Engineer: The target is a DUF3253 domain-containing protein from Azohydromonas: MTPDPPPADDVACAIERALLDLLAARDASASVCPSEVARQLWPAAWREHLSDVRAVARVLAVQGRVTVTQRGRVLDPQAPWRGALRLALGGRDNRVA

The starting nanobody, numbered sequentially rather than by an antibody scheme, is: QVQLQESGGGLVQPGGSLRLSCAASGRTFGTYAMSWFRQAPGKEREFVAVALRSGGSTFYADSVQGRFTVSRDDAKNTVYLQMNSLKPEDTAVYYCAIDDIDSSGGSTDYWGQGTQVTVSA

A model of the two together, with the target as the first chain:
């Protein structure tokens, strides 16, 4: 018996899992762009879901689980973002140090 | 081009409620995740909530979790923000926003003009 696919209201969970799986499959300096996540989940319609992928990335970044960068600079997850982004596993936040 | 217009702001007492609306024109609303941001006096614009394009999933900043609810009506190209249990720190101009992404991975942010919410005794 296979598990049912997640309900449509679990799109965010699917995006999170796909992002984390992509990052886990790569080297220690790994990053992915939002289109790679979207292409994995929706190969024929990935562009229509990029907005959702970027929205979930913001949520994960606010939680410290993902770092969003652009050209090597860490972006503020609460600020608007412009242009192409890279997503990586979150670094250790300052609350531990 | 997309145009966004917020409405529904006003003056309310602490503990009160308001419902904001954001109407979009220009493009089909169902192609975007819809976000609310706010900007308090003297502060930078900050994330409040987002409603995903598909699946109906919603997410909130910690400061509003459990008090605010975002929803969308794609047939009317409108997103709503129901704000309950309002606090003085919720006083801000509220903006709706979308992230329009082209085929090369670039993006263009579209913002509404904002609606003022004031929570005071």
């Amino acid at each position: 018996m296979t598990p049912d696919p997640p309900p449509a209201d679990d799109v965010a969970c699917a995006i999170e899992r796909a992002l984390l799986d992509l990052l886990a499959a790569r080297d220690a300096s790994a990053s992915v762009c939002p289109s790679e996540v979207a292409r994995q989940l929706w190969p024929a319609a990935w562009r229509e879901h990029l907005s959702d992928v970027r929205a979930v990335a913001r949520v994960l970044a606010v939680q410290g689980r993902v770092t969003v960068t652009q050209r090597g600079r860490v972006l503020d997850p609460q600020a608007p973002w412009r242009g192409a982004l890279r997503l990586a596993l979150g670094g250790r936040d300052n609350r531990v140090a | 081009q997309v145009q966004l217009q917020e409405s529904g702001g006003g003056l309310v007492q602490p503990g009160g409620s308001l419902r904001l609306s954001c109407a979009a024109s220009g493009r089909t609303f169902g192609t975007y995740a819809m976000s609310w941001f706010r900007q308090a006096p003297g502060k930078e614009r900050e994330f409040v909530a987002v409603a995903l394009r598909s699946g109906g999933s919603t997410f909130y900043a910690d400061s509003v979790q459990g008090r605010f609810t975002v929803s969308r009506d794609d047939a009317k190209n409108t997103v709503y923000l129901q704000m309950n249990s309002l606090k003085p720190e919720d006083t801000a101009v509220y903006y709706c926003a979308i992230d329009d992404i082209d085929s090369s991975g670039g993006s263009t942010d579209y913002w509404g003009q904002g609606t003022q919410v004031t929570v005071s005794a």

Where does it sit?

Analyst: Mainly on the target's helical stretch from R47 to V59, with A12 and the loop from Q78 to G83 alongside. All structures and effects here come from computed predictions, not measurements. Each trial is compared with the reference, the best design so far.

Engineer: The first trial pairs L52S in CDR2 with S103Y in CDR3. L52 rests on target A12, D52 and V56, while S103 grazes target R47.

Analyst: The pair is predicted to bind worse. The pose shifts, with serine meeting target S51 and hydrogen-bonding to D52, and tyrosine grazing G83. Lost leucine packing may matter, but either replacement could be responsible.

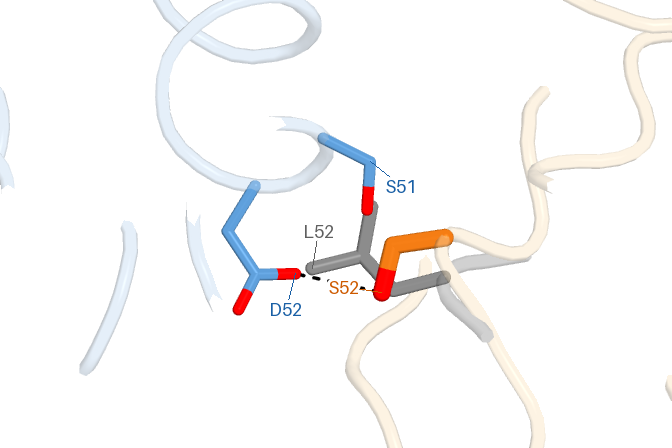
L52S near target S51 and D52, with the old binder overlaid on the new pose; old side chains are gray, new ones orange and target residues blue. Only one of the repeated predictions is pictured each time, with dashes for its possible hydrogen bonds; the text counts only contacts that most of the models share.

Engineer: What about L52I alone, at that same spot?

Analyst: Predicted binding is about the same, so leucine stays. Isoleucine packs only on target D52, suggesting that the other leucine contacts are dispensable.

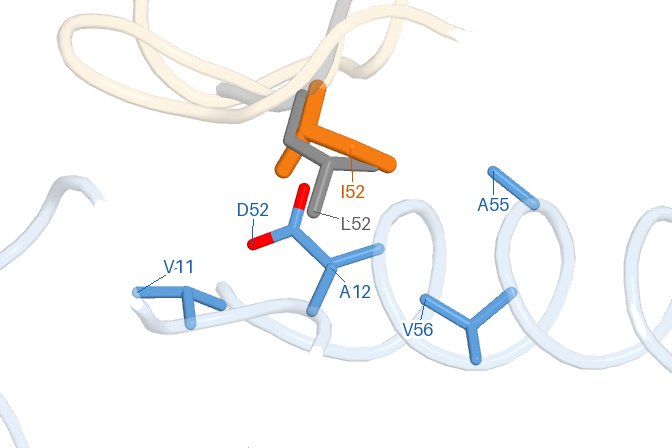
L52I beside target A12, D52 and V56.

Engineer: In CDR3, S107 hydrogen-bonds to target R54 and the G83 backbone. What does S107L do?

Analyst: It makes no real difference to predicted binding and is set aside. Leucine packs on target L50 and R54 and bonds to G83 through its backbone, perhaps an even trade.

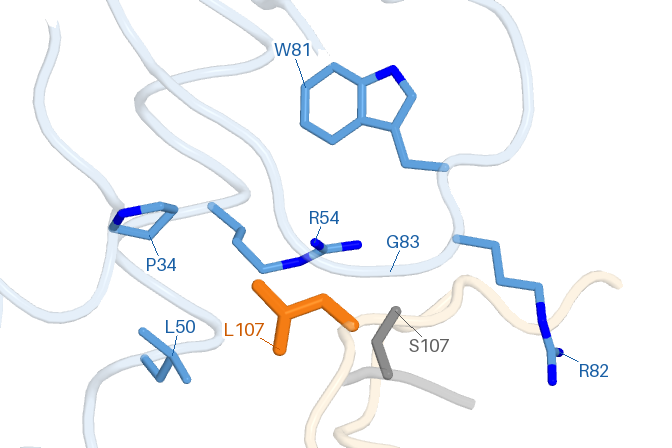
S107L near target L50, R54 and G83.

Engineer: And L52F with S54N? Beside the leucine's patch, S54 hydrogen-bonds to target D52 through side chain and backbone.

Analyst: This variant is predicted to bind worse. Phenylalanine adds packing on target A55, but asparagine only brushes D9. Losing the serine's bonds may outweigh the added packing.

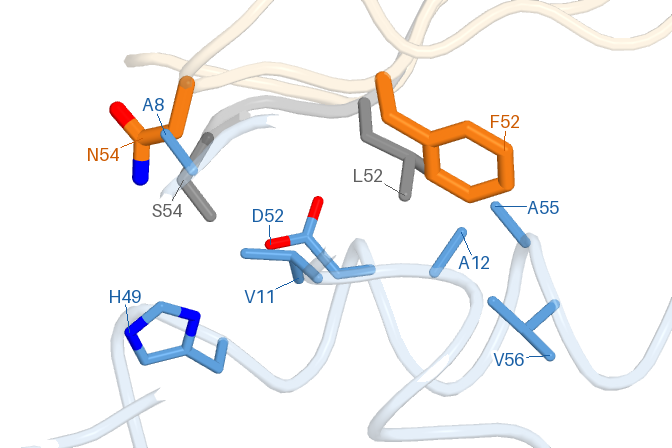
L52F and S54N near target D52, A55 and V56.

Engineer: Take I101V and D109Q, both in CDR3. I101 lies against target L50 and R54, and D109 skims P80, W81 and R82.

Analyst: Together they are predicted to bind better, and become the reference. Valine keeps the target L50 contact, and glutamine skims the same loop. The contacts explain neither the gain nor which replacement supplies it.

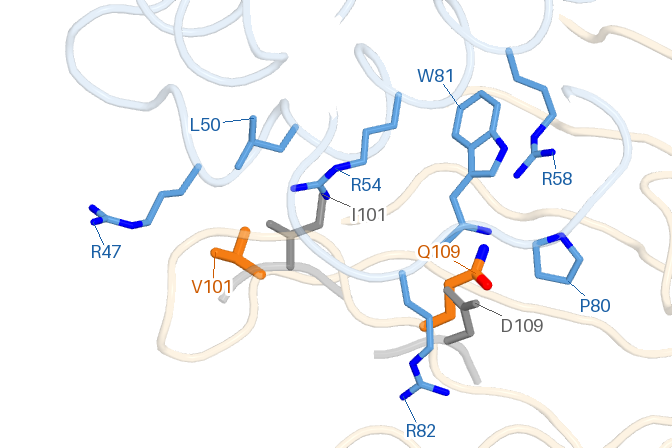
I101V and D109Q with target L50, R54 and P80 to R82.

Engineer: R53 in CDR2 hydrogen-bonds to target H49 and, through its backbone, to D52. How does R53G fare?

Analyst: It is predicted to bind better and is carried forward. The backbone bond survives, while binder S103 now packs on target R47 and binder Q109 on R82. Removing the side chain may let the loops settle closer.

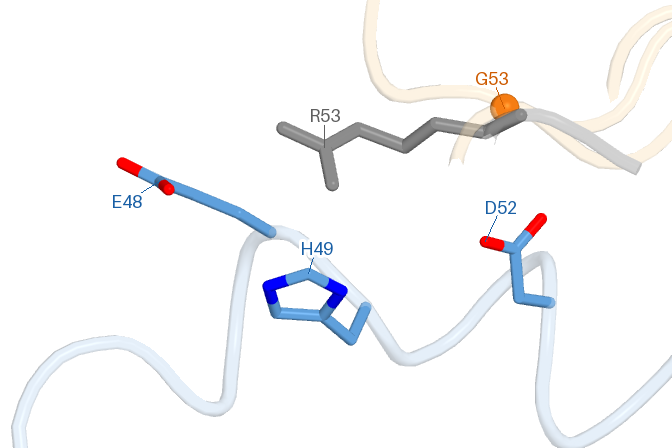
R53G beside target E48, H49 and D52.

Engineer: Suppose G53N comes with F59Y, also in CDR2. Glycine has that backbone bond, and F59 covers target A12 and V59.

Analyst: The prediction is for far worse binding. Both positions keep their contacts, but the new packing on target R47 and R82 disappears. A side chain at 53 or a hydroxyl against a nonpolar patch could be the cause.

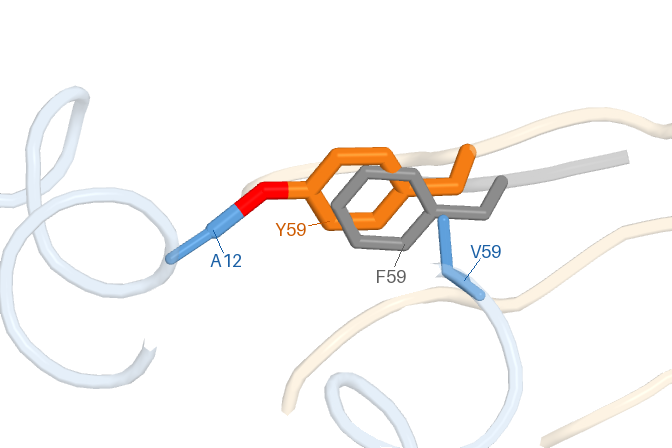
F59Y against target A12 and V59.

Engineer: A33 in CDR1 touches target S51 and bonds to it through its backbone. What happens with A33N?

Analyst: It is predicted to bind far worse. Asparagine hydrogen-bonds to target S51 and D52, yet binder G53 and S54 lose their backbone bonds to D52. The larger residue probably displaces CDR2.

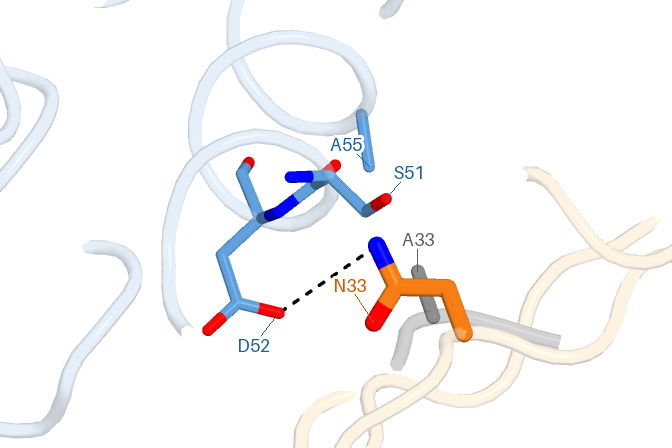
A33N near target S51, D52 and A55.

Engineer: Consider S54T with D99R. S54 now touches target V11 and bonds to H49 and D52, while D99 in CDR3 forms a salt bridge with target R54.

Analyst: Predicted binding is far worse, and no reliable pose emerges. Arginine facing arginine plausibly repels, though threonine may contribute.

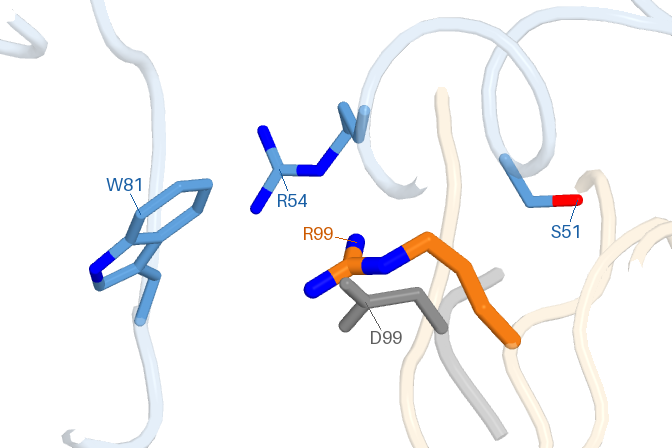
D99R overlaid on the earlier pose, near target S51, R54 and W81.

Engineer: How about G53K and D99E, at the backbone bond to target D52 and the bridge to target R54?

Analyst: They are predicted to bind worse. Both interactions persist, and lysine adds packing on target H49. Contacts don't explain the decline, though either longer side chain might fit less comfortably.

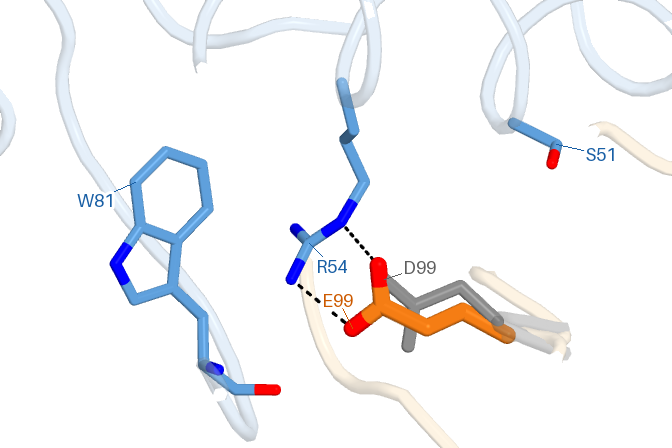
D99E near target S51, R54 and W81.

Engineer: Another trial combines A33M and V101I. Alanine sits on target S51, and valine now meets both L50 and R54.

Analyst: Binding is predicted to be far worse. Methionine reaches target A55 but lacks the backbone bond to S51, and isoleucine packs only on L50. Crowding at 33 would echo the asparagine result, but it isn't isolated here.

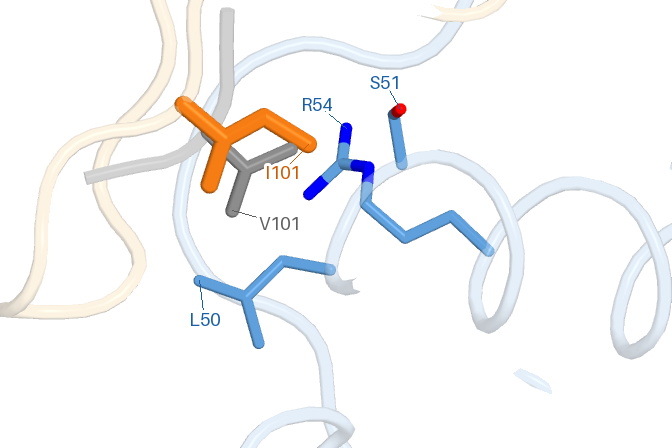
V101I beside target L50, S51 and R54.

Engineer: L52 currently packs on target A12 and D52. What of L52R?

Analyst: Predicted binding holds about level, so the reference stands. Arginine forms salt bridges with target D9 and D52, but binder S54 loses its V11 contact and its backbone bond to D52. Gains and losses seem to cancel.

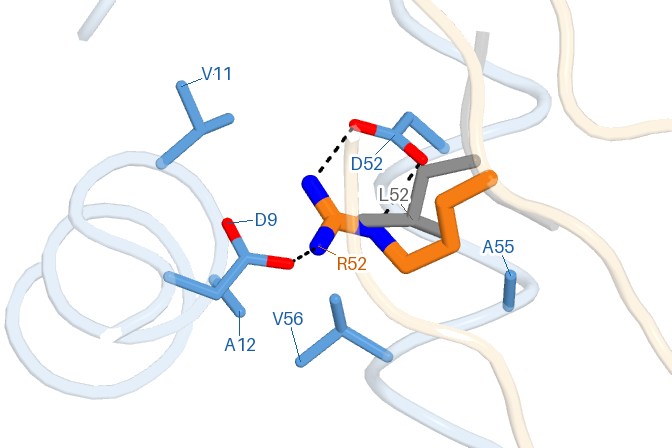
L52R near target D9, A12, D52 and A55.

Engineer: What about M34R in CDR1 with D102G in CDR3? M34 has no consistent target contact, and D102 just brushes target L50.

Analyst: The pair is predicted to bind better and becomes the reference. Arginine has no consistent contact either, and glycine grazes target R47. Loop flexibility or a more positive charge might help, but the contacts offer no explanation.

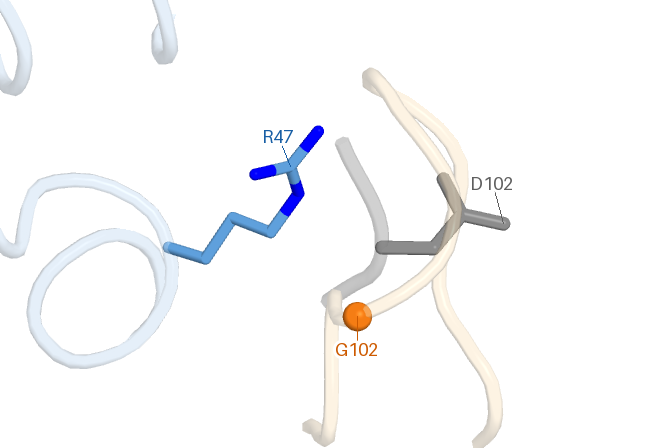
D102G near target R47.

Engineer: Now L52I with F59L. Both original residues touch target A12, with L52 also on D52 and F59 on V59.

Analyst: That combination is predicted to bind far worse. Isoleucine meets target V11 and D52, leucine loses V59, and binder V50 leaves target A55. Since L52I was neutral in an earlier background, the missing aromatic ring is the likelier cause.

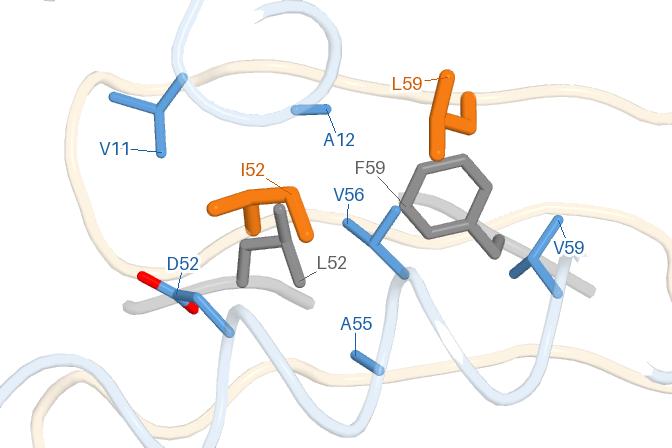
L52I and F59L near target V11, A12, D52 and V59.

Engineer: And T31N with A33K in CDR1? T31 lightly touches target E48, S51 and D52, while A33 holds S51.

Analyst: They are predicted to bind far worse, with no dependable pose. Lysine may be too large for the alanine's space, although T31N could share the blame.

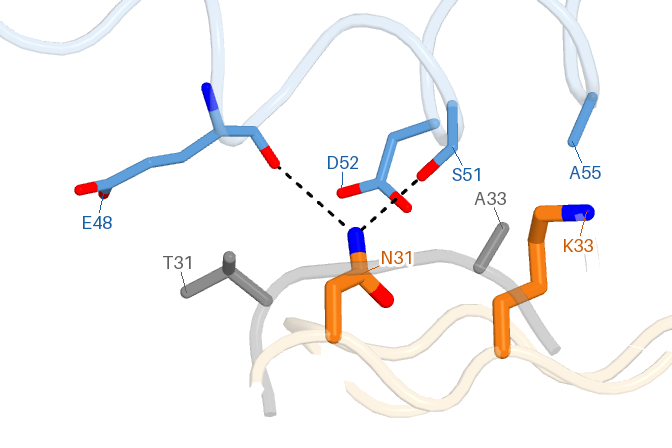
A33K and T31N near target E48, S51, D52 and A55.

Engineer: G53R and G102D restore two starting residues. G53 bonds to target D52, and G102 skims target R47. What follows?

Analyst: The reversal is predicted to bind worse. Arginine gains a salt bridge to target E48 and a hydrogen bond to H49, and aspartate brushes L50, but binder Q109 stops packing on target R82. Direct bonds apparently don't make up for losing the glycines.

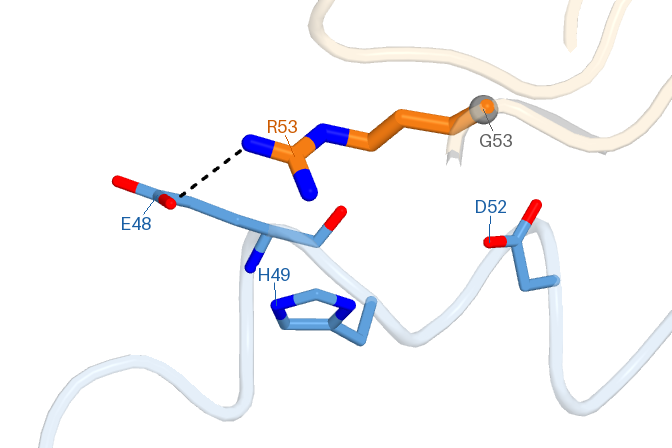
G53R beside target E48, H49 and D52.

Engineer: What does G53E do to a position whose contact is that backbone bond to target D52?

Analyst: Far worse binding is predicted, although the bond remains. Glutamate may be repelled by target E48 and D52. Neutral and positive residues here also appear in poorer variants, so having any side chain may carry a cost.

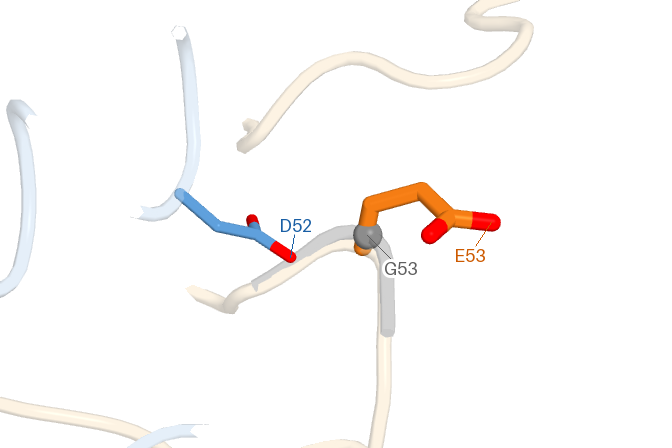
G53E beside target D52.

Engineer: Which design comes out best overall?

Analyst: The one carrying M34R, R53G, V101 in place of I101, D102G and D109Q. It is predicted to bind far better than the start, with a confidently modelled interface: QVQLQESGGGLVQPGGSLRLSCAASGRTFGTYARSWFRQAPGKEREFVAVALGSGGSTFYADSVQGRFTVSRDDAKNTVYLQMNSLKPEDTAVYYCAIDDVGSSGGSTQYWGQGTQVTVSA

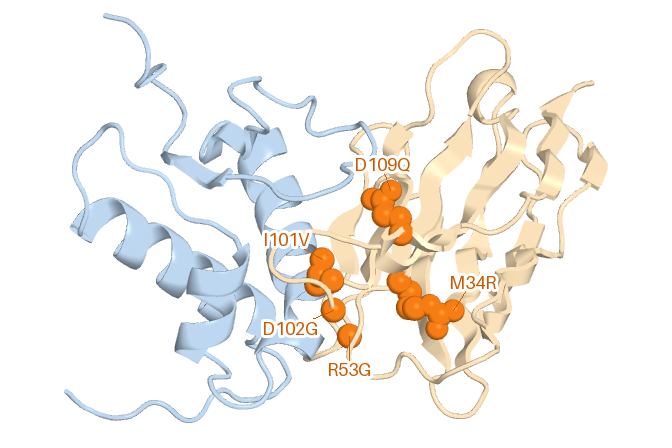
The final complex, with the target pale blue, the binder pale orange and side chains that differ from the start as orange spheres.

Engineer: So what does this target want from a binder?

Analyst: The predictions favor small residues against target S51 and D52: alanine at binder 33, glycine at 53 and serine at 54, all making backbone bonds. They favor aspartate at 99 facing target R54, and phenylalanine at 59 over target A12 and V59. Position 52 is more tolerant, accepting leucine, isoleucine or arginine.

In the framework, binder F37 and F47 pack on target R58, V50 on target A55, and R45 and W111 on target P80, though none was varied. Binder V101 on target L50 and R54, Q109 on target R82, G102 and R34 are favored only as members of pairs.

The predictions argue against bulk at 33, side chains at 53, especially an acidic one, and probably positive charge at 99. Extra hydrogen bonds or salt bridges alone are no guarantee of better predicted binding.